The target was a transcriptional regulator of the BadM/Rrf2 family from Bacillota. The site comprised a helix end and the loop after it, a neighbouring pair of strands, and a late helix with its trailing loop. An 87-residue minibinder lay against it with two helices. All structures and binding outcomes here were computed, not measured.

Target sequence: MEIIRRNTEYGIRALLHLALHRQSMVTAGEIAEQQDVPIDFLQKILQKFVKAGMVDSYRGAQGGFSLAKEPQEISVLEVLEILQGKLAVNKCFLGENNGCPRSSECPLKYNWLQLQQKIEAFLKDITLQDLVDQWLGSDDPKGVEEKH

Starting binder: SLRAELREARRRERAARKVQRKHHAVYMGAYNRVKRFLAENPGVSREERRALKRGVKKLWEIATKYFREFMKHFKRYNRIKEELKNQ

Predicted complex (target, then binder):
């Protein structure tokens, strides 16, 4: 089971396109064509972004979509949580009454908490601006050349 | 009057949109040319790649400035239009 679902990948492509074309309003059709995202999924994804305040929508022939926030203010964790809900390594971290019924007795609880926190921190540290920079000019992926 | 304000706001929005579209086209032309050049020339130096991308980024920043200016006029025009509708 993948941690990053297909709709989240589509959502990241859509936001990346909006960031690259920050200087215009972009239609869903343009995003679907240019980023190879099925239009039915894209329209639902864009509605979720509008509801979350990440994307603005403007009606009319001269309208479209644009980012409501600067690309450096948008983390991959935020996008993931908008599109697929709270990221959780297992049910114990869903934060509901119907979470893991054995959470107080789980022998691995500490280990799963650490994993949860590491994944969230990693995804929160990646911004849409980082992805824009990688798309336009990542000749040497960070971590490959910047060896410790 | 509110109708006179609406006509003036529309004129300013149209003028700003024309400028924004012009700068967007300049940026997009440069972006597409650099992207095509780099795809066709994988052996160009890291320094040349960075220089080309810096040039595109400068145009991106300029076009973004004019888009923000346009959006100020676009939002003002739509606000006045809504006020008139609610009379």
């Amino acid at each position: 089971m993948e941690i990053i679902r297909r709709n989240t990948e589509y959502g990241i492509r859509a936001l990346l396109h909006l960031a690259l074309h920050r200087q215009s309003m972009v239609t869903a059709g343009e995003i679907a064509e240019q980023q190879d995202v099925p239009i039915d999924f894209l329209q639902k994804i864009l509605q979720k972004f509008v509801k979350a305040g990440m994307v603005d929508s403007y009606r009319g022939a001269q309208g479209g979509f644009s980012l409501a926030k600067e690309p450096q203010e948008i983390s991959v964790l935020e996008v993931l949580e908008i599109l697929q809900g709270k990221l959780a390594v297992n049910k114990c971290f869903l934060g509901e009454n119907n979470g893991c019924p054995r959470s107080s007795e789980c022998p691995l609880k500490y280990n799963w908490l650490q994993l949860q926190q590491k994944i969230e921190a990693f995804l929160k540290d990646i911004t849409l601006q980082d992805l824009v920079d990688q798309w336009l000019g990542s000749d040497d992926p960070k971590g490959v050349e910047e060896k410790h | 009057s509110l109708r006179a304000e609406l006509r003036e706001a529309r004129r300013r929005e149209r003028a700003a949109r024309k400028v924004q579209r012009k700068h967007h086209a300049v940026y997009m032309g440069a972006y597409n040319r650099v992207k095509r050049f780099l795809a066709e020339n994988p052996g160009v130096s890291r320094e040349e790649r960075r220089a080309l991308k810096r040039g595109v980024k400068k145009l991106w920043e300029i076009a973004t400035k004019y888009f923000r200016e346009f959006m100020k006029h676009f939002k003002r025009y739509n606000r006045i239009k809504e006020e008139l509708k609610n009379q």

Each round altered the template, the best design up to that point, and was judged against it.

## Round 1: F67H

Swapped into the template, F67H impaired predicted binding. The binder's Phe67, on helix 2, had covered the target's Arg22 through Met25 and Ser66. The variant could not be placed reliably, but the smaller, more polar histidine may have covered that patch less well here.

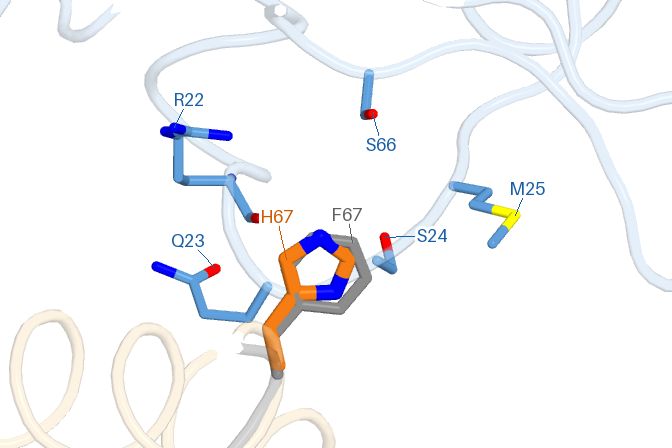
F67H laid onto the earlier pose by target Arg22 to Met25 and Ser66, with the old side chain gray, the new orange and target residues blue. These views use one predicted model apiece and draw its polar contacts as dashes; the text follows the consensus of the predictions, so the two can differ.

## Round 2: W60F

With W60F introduced, predicted affinity held about steady, and the template stayed. Trp60, on binder helix 2, had hydrogen-bonded to the backbone of target Ala19. Phenylalanine, lacking that donor, leaned on target Arg22 and Gln23, perhaps compensating. Binder Lys57 also lost its salt bridge to target Asp133.

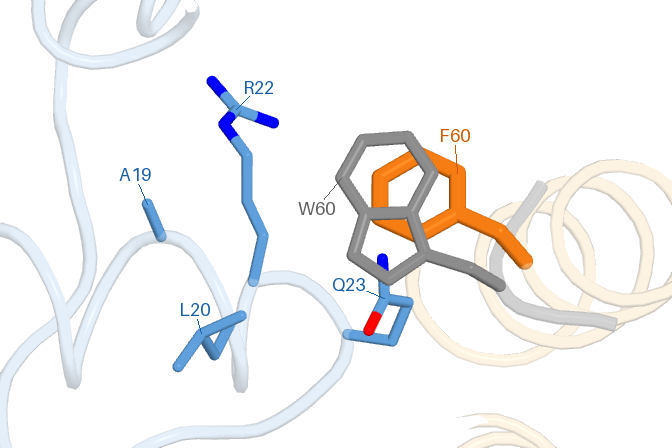
W60F beside target Ala19, Leu20, Arg22 and Gln23.

## Round 3: H24D and F74R

Put simply, H24D with F74R made the modelled binder stick less tightly. His24, on binder helix 1, had rested on target Gln23 and Ser24, and Phe74, on helix 2, on target Met25 and Tyr58. Both rings gave way to charges, and no dependable pose emerged to apportion blame.

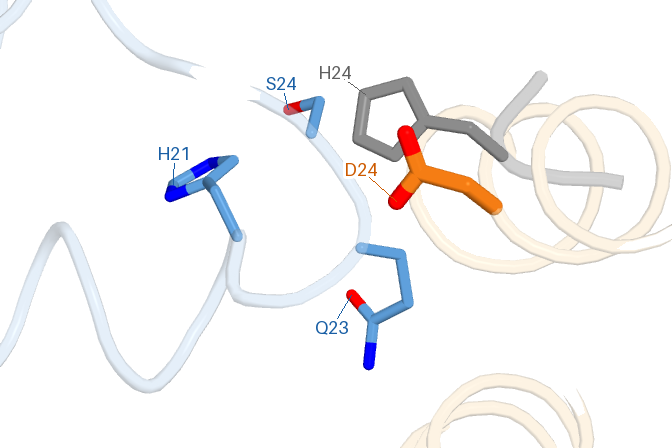
H24D near target His21, Gln23 and Ser24.

## Round 4: Y31S and K75R

The Y31S and K75R variant's predicted engagement faded. Binder Tyr31, on helix 1, had touched target Leu136, while Lys75, on helix 2, only grazed target Tyr58. Placement was uncertain. Serine's loss of nonpolar surface was a plausible cause, though neither swap was tested alone.

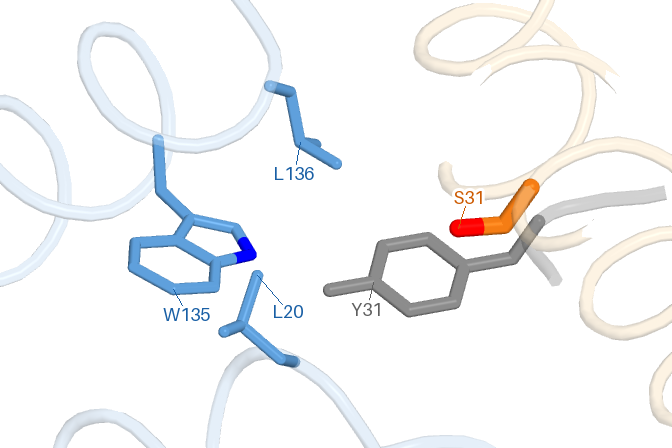
Y31S near target Leu20, Trp135 and Leu136.

## Round 5: F74A

F74A brought a loss in computed binding and left the pose unresolved. Alanine's methyl group presumably could not replace the binder ring that had lain against target Met25 and Tyr58, whose sulfur and aromatic face both suit an aromatic partner.

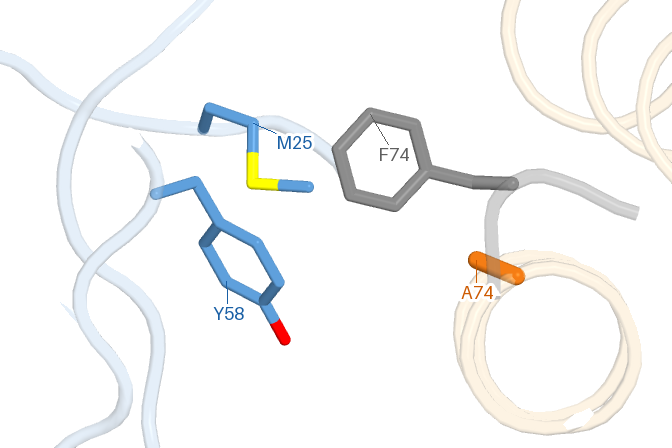
F74A opposite target Met25 and Tyr58.

## Round 6: K53E and F74H

Swapped in together, K53E and F74H severely impaired predicted binding. Binder Lys53, on helix 2, had lain against target Leu136 and Gly137. Glutamate there might have been repelled by nearby target Asp139, while histidine made binder position 74 more polar. With no trustworthy pose, both explanations remained guesses.

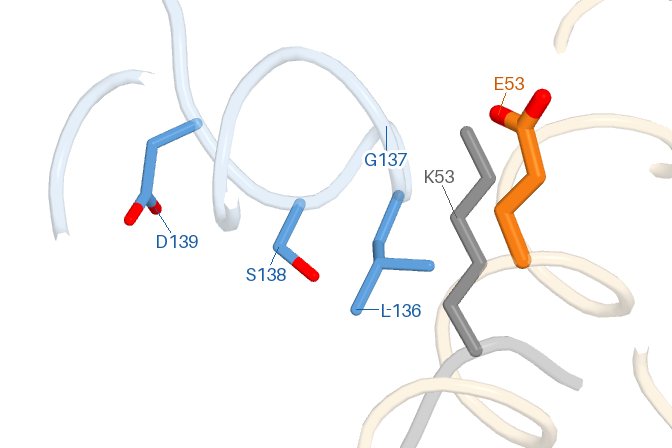
K53E beside target Leu136 through Asp139.

## Round 7: F67Y

With F67Y introduced, modelled affinity barely moved, and the template stood. The binder's new tyrosine kept contact with target Arg22, Gln23 and Ser24 but left Met25 and Ser66. Gains elsewhere, including a hydrogen bond from binder His24 to target Gln23, may have balanced this.

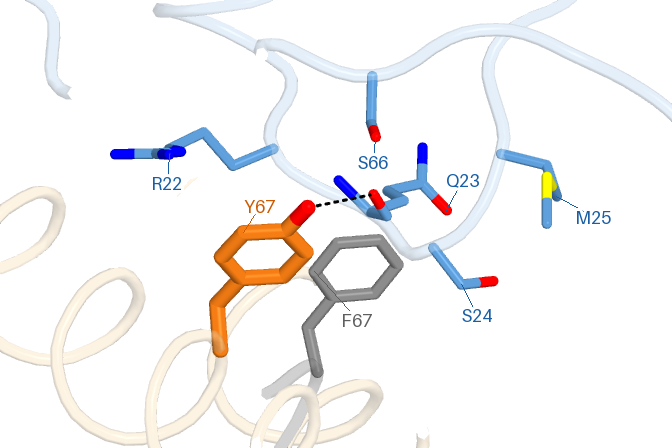
F67Y against target Arg22 to Met25 and Ser66.

## Round 8: Q20N and A25G

Q20N with A25G made the binder stick far more tightly in the prediction, and this became the template. On binder helix 1, Gln20 had hydrogen-bonded to the backbone of target Gln23; the shorter Asn20 bonded to both Arg22 and Gln23 backbones. Binder position 25 made no lasting contact before or after.

The pose shifted. Binder His24 gained contact with target His21 and Arg22 and a hydrogen bond to Gln23, while binder Tyr27, Met28 and Ala63 lost contacts with that loop. The shorter amide probably suited the loop's backbone, but glycine could have helped the shift.

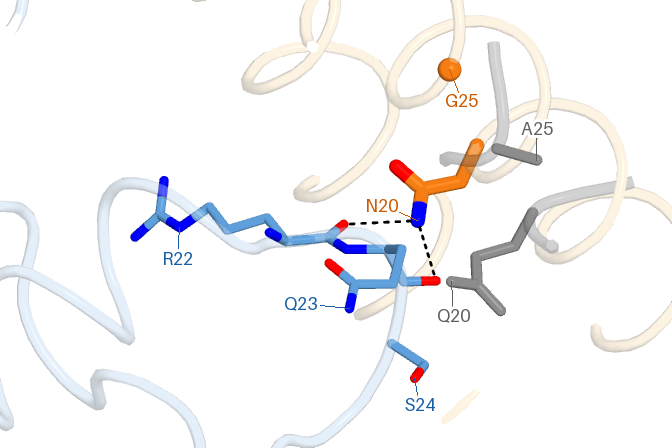
Q20N and A25G, with target Arg22, Gln23 and Ser24.

## Round 9: Y31L and R68Y

The Y31L and R68Y variant's predicted engagement fell sharply, and its pose was unclear. Binder Tyr31 had hydrogen-bonded to target Trp135 and touched Leu136. Arg68, on binder helix 2, had formed a salt bridge with target Glu70, albeit near the like-charged Arg22. Neither replacement could preserve those polar bonds, and either might have mattered.

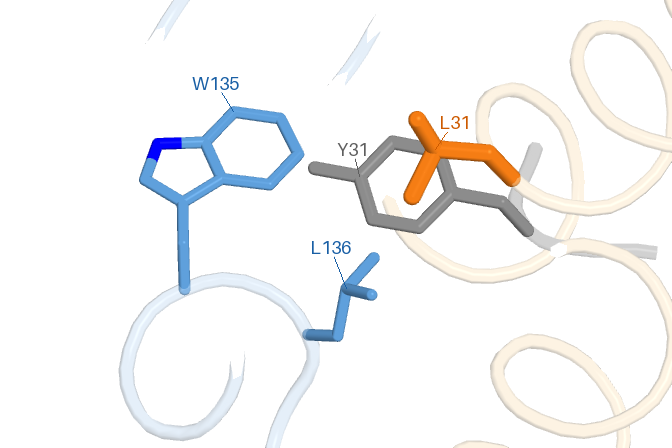
Y31L near target Trp135 and Leu136.

## Round 10: H24N

H24N caused a large loss in computed binding. Binder His24 had nestled against target His21, Arg22 and Gln23, hydrogen-bonding to the last; asparagine merely touched Gln23. Binder Asn20 also lost its bond to the target's Arg22 backbone, and binder Lys57 its salt bridge to target Asp139. The imidazole apparently supplied both shape and polarity.

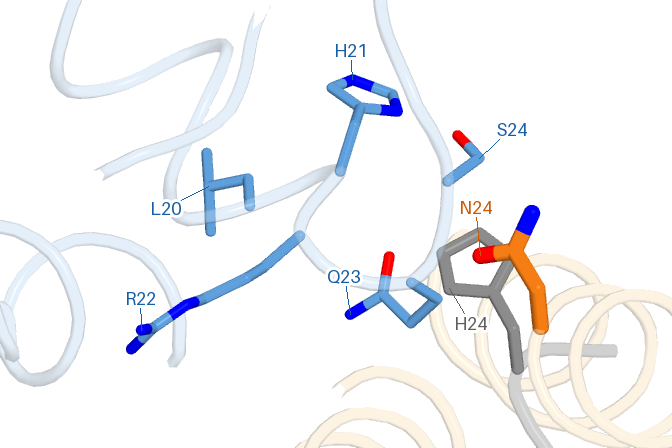
H24N beside target Leu20 through Ser24.

## Round 11: T64N and F74Y

Swapped into the template, T64N and F74Y greatly impaired predicted binding. On binder helix 2, Thr64 had only brushed target Arg22, whereas Asn64 pressed against it and hydrogen-bonded to Gln23. Tyr74 retained the contacts with target Met25 and Tyr58. These local contacts did not explain the drop, although binder Asn20 again lost its bond to target Arg22.

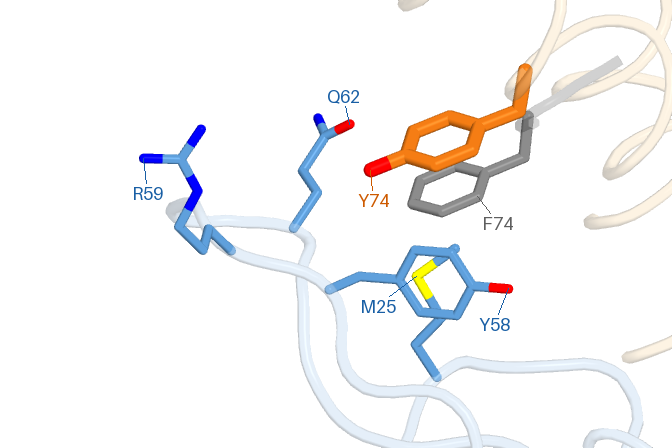
F74Y among target Met25, Tyr58, Arg59 and Gln62.

## Round 12: Y31V and F67H

With Y31V and F67H introduced, predicted affinity rose, giving a new template. Binder Val31 rested on target Trp135, giving up tyrosine's hydrogen bond and Leu136 contact. Binder His67 kept phenylalanine's contacts with target Arg22 and Ser24 and added hydrogen bonds to the Arg22 backbone and Ser66. Binder Arg49 and Lys53 replaced Lys57 as salt-bridge partners of target Asp139.

F67H alone had hurt in round 1, so its effect probably depended on the shifted pose or on Val31.

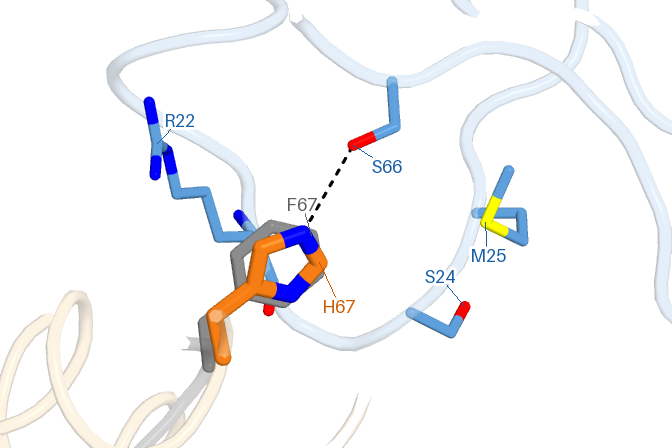
F67H by target Arg22, Ser24, Met25 and Ser66.

## Round 13: N20F and K75A

N20F with K75A made the modelled binder stick far less tightly, with no reliable placement. Phenylalanine could not make binder Asn20's bonds to the target loop's backbone. Alanine removed binder Lys75's salt bridge to target Asp56 and its reach toward Tyr58. Either loss could have contributed.

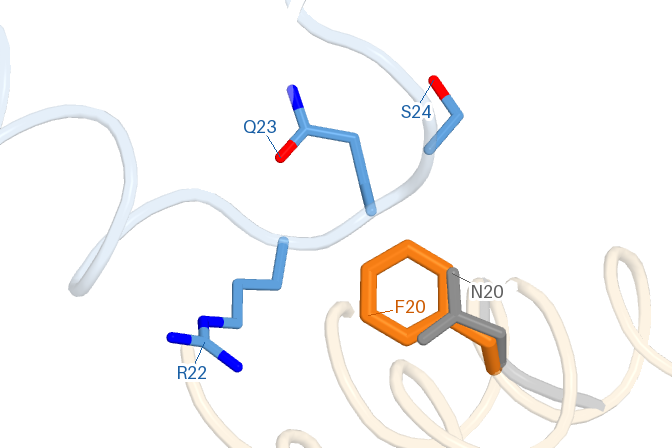
N20F laid onto the earlier pose near target Arg22, Gln23 and Ser24.

## Round 14: H67Y and F74R

The H67Y and F74R variant's predicted engagement weakened greatly, leaving its position uncertain. Tyrosine displaced the binder histidine bonded to target Arg22 and Ser66, and arginine brought charge to target Met25 and Tyr58. Tyr67 had been tolerated earlier, casting suspicion on Arg74, but the template had since changed.

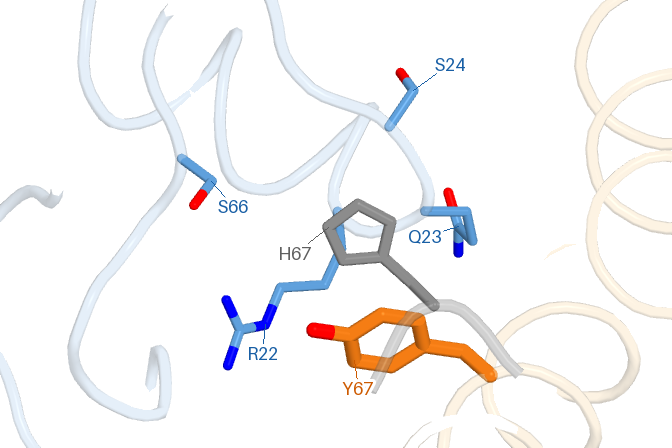
H67Y near target Arg22, Gln23, Ser24 and Ser66.

## Round 15: K35R

K35R gave a gain in computed binding and was carried forward. Lys35, on binder helix 1, had scarcely reached target Asp139. Arginine hydrogen-bonded to the backbones of target Trp135, Ser138 and Asp140 and lay against Trp135, Ser138 and Val144. Its guanidinium, with several donors, likely suited the carbonyls at this helix end. Binder Met28 also gained contact with target Trp135, while binder His67 lost its bond to target Ser66.

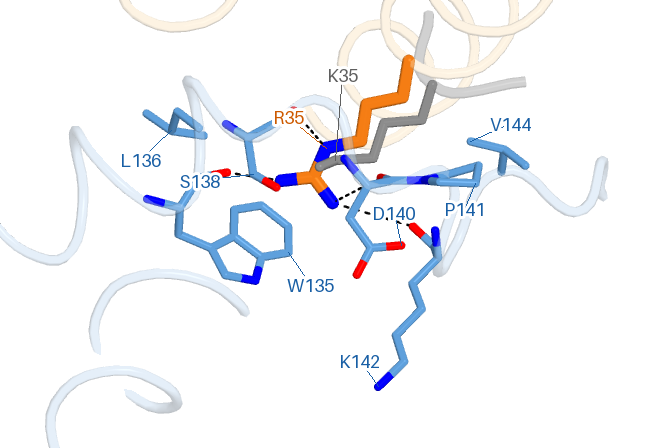
K35R among target Trp135, Ser138, Asp140, Val144 and their neighbours.

## Round 16: H24L and F74I

Swapped into the template, H24L and F74I sharply impaired predicted binding, and no firm pose was found. Leucine could not reproduce binder His24's hydrogen bond to target Gln23, and isoleucine lacked the flat ring that had met target Met25, Tyr58 and Gln62. Their separate effects were unknown.

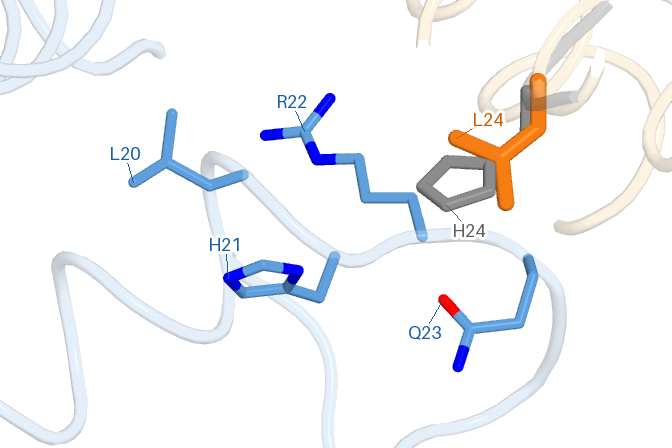
H24L laid onto the earlier pose beside target Leu20 through Gln23.

## The resulting design

The best design came from round 15 and carried Q20N, A25G, Y31V, K35R and F67H. It was predicted to bind far better than the start, through a confidently modelled interface.

Final binder: SLRAELREARRRERAARKVNRKHHGVYMGAVNRVRRFLAENPGVSREERRALKRGVKKLWEIATKYHREFMKHFKRYNRIKEELKNQ

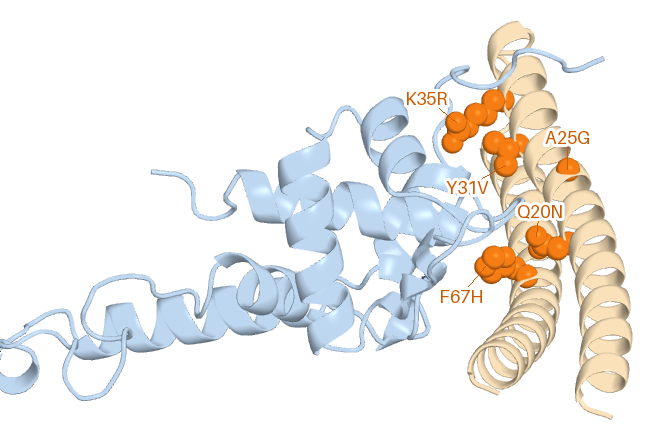
The final complex, with the target pale blue, the binder pale orange and side chains differing from the start as orange spheres.

## What the target wanted

Along the target's His21 to Gln23 loop, the predictions favored compact hydrogen-bonding side chains: binder His24 most clearly, with Asn20 and His67, which each helped as part of a pair. Against target Met25 and Tyr58, they favored binder Phe74. Around target Trp135 and the acidic loop beyond, they favored binder Arg35 for backbone bonds, alongside nonpolar Val31 and positive Arg49 and Lys53. Binder position 60 accepted either tryptophan or phenylalanine on the starting design.

The predictions argued against replacing binder His24 or Phe74, since every variant that did so fared worse, although only H24N and F74A were tested alone. More tentatively, they disfavored a bulky nonpolar residue at binder position 20, an acid at 53, and removing the positive charges at 68 and 75.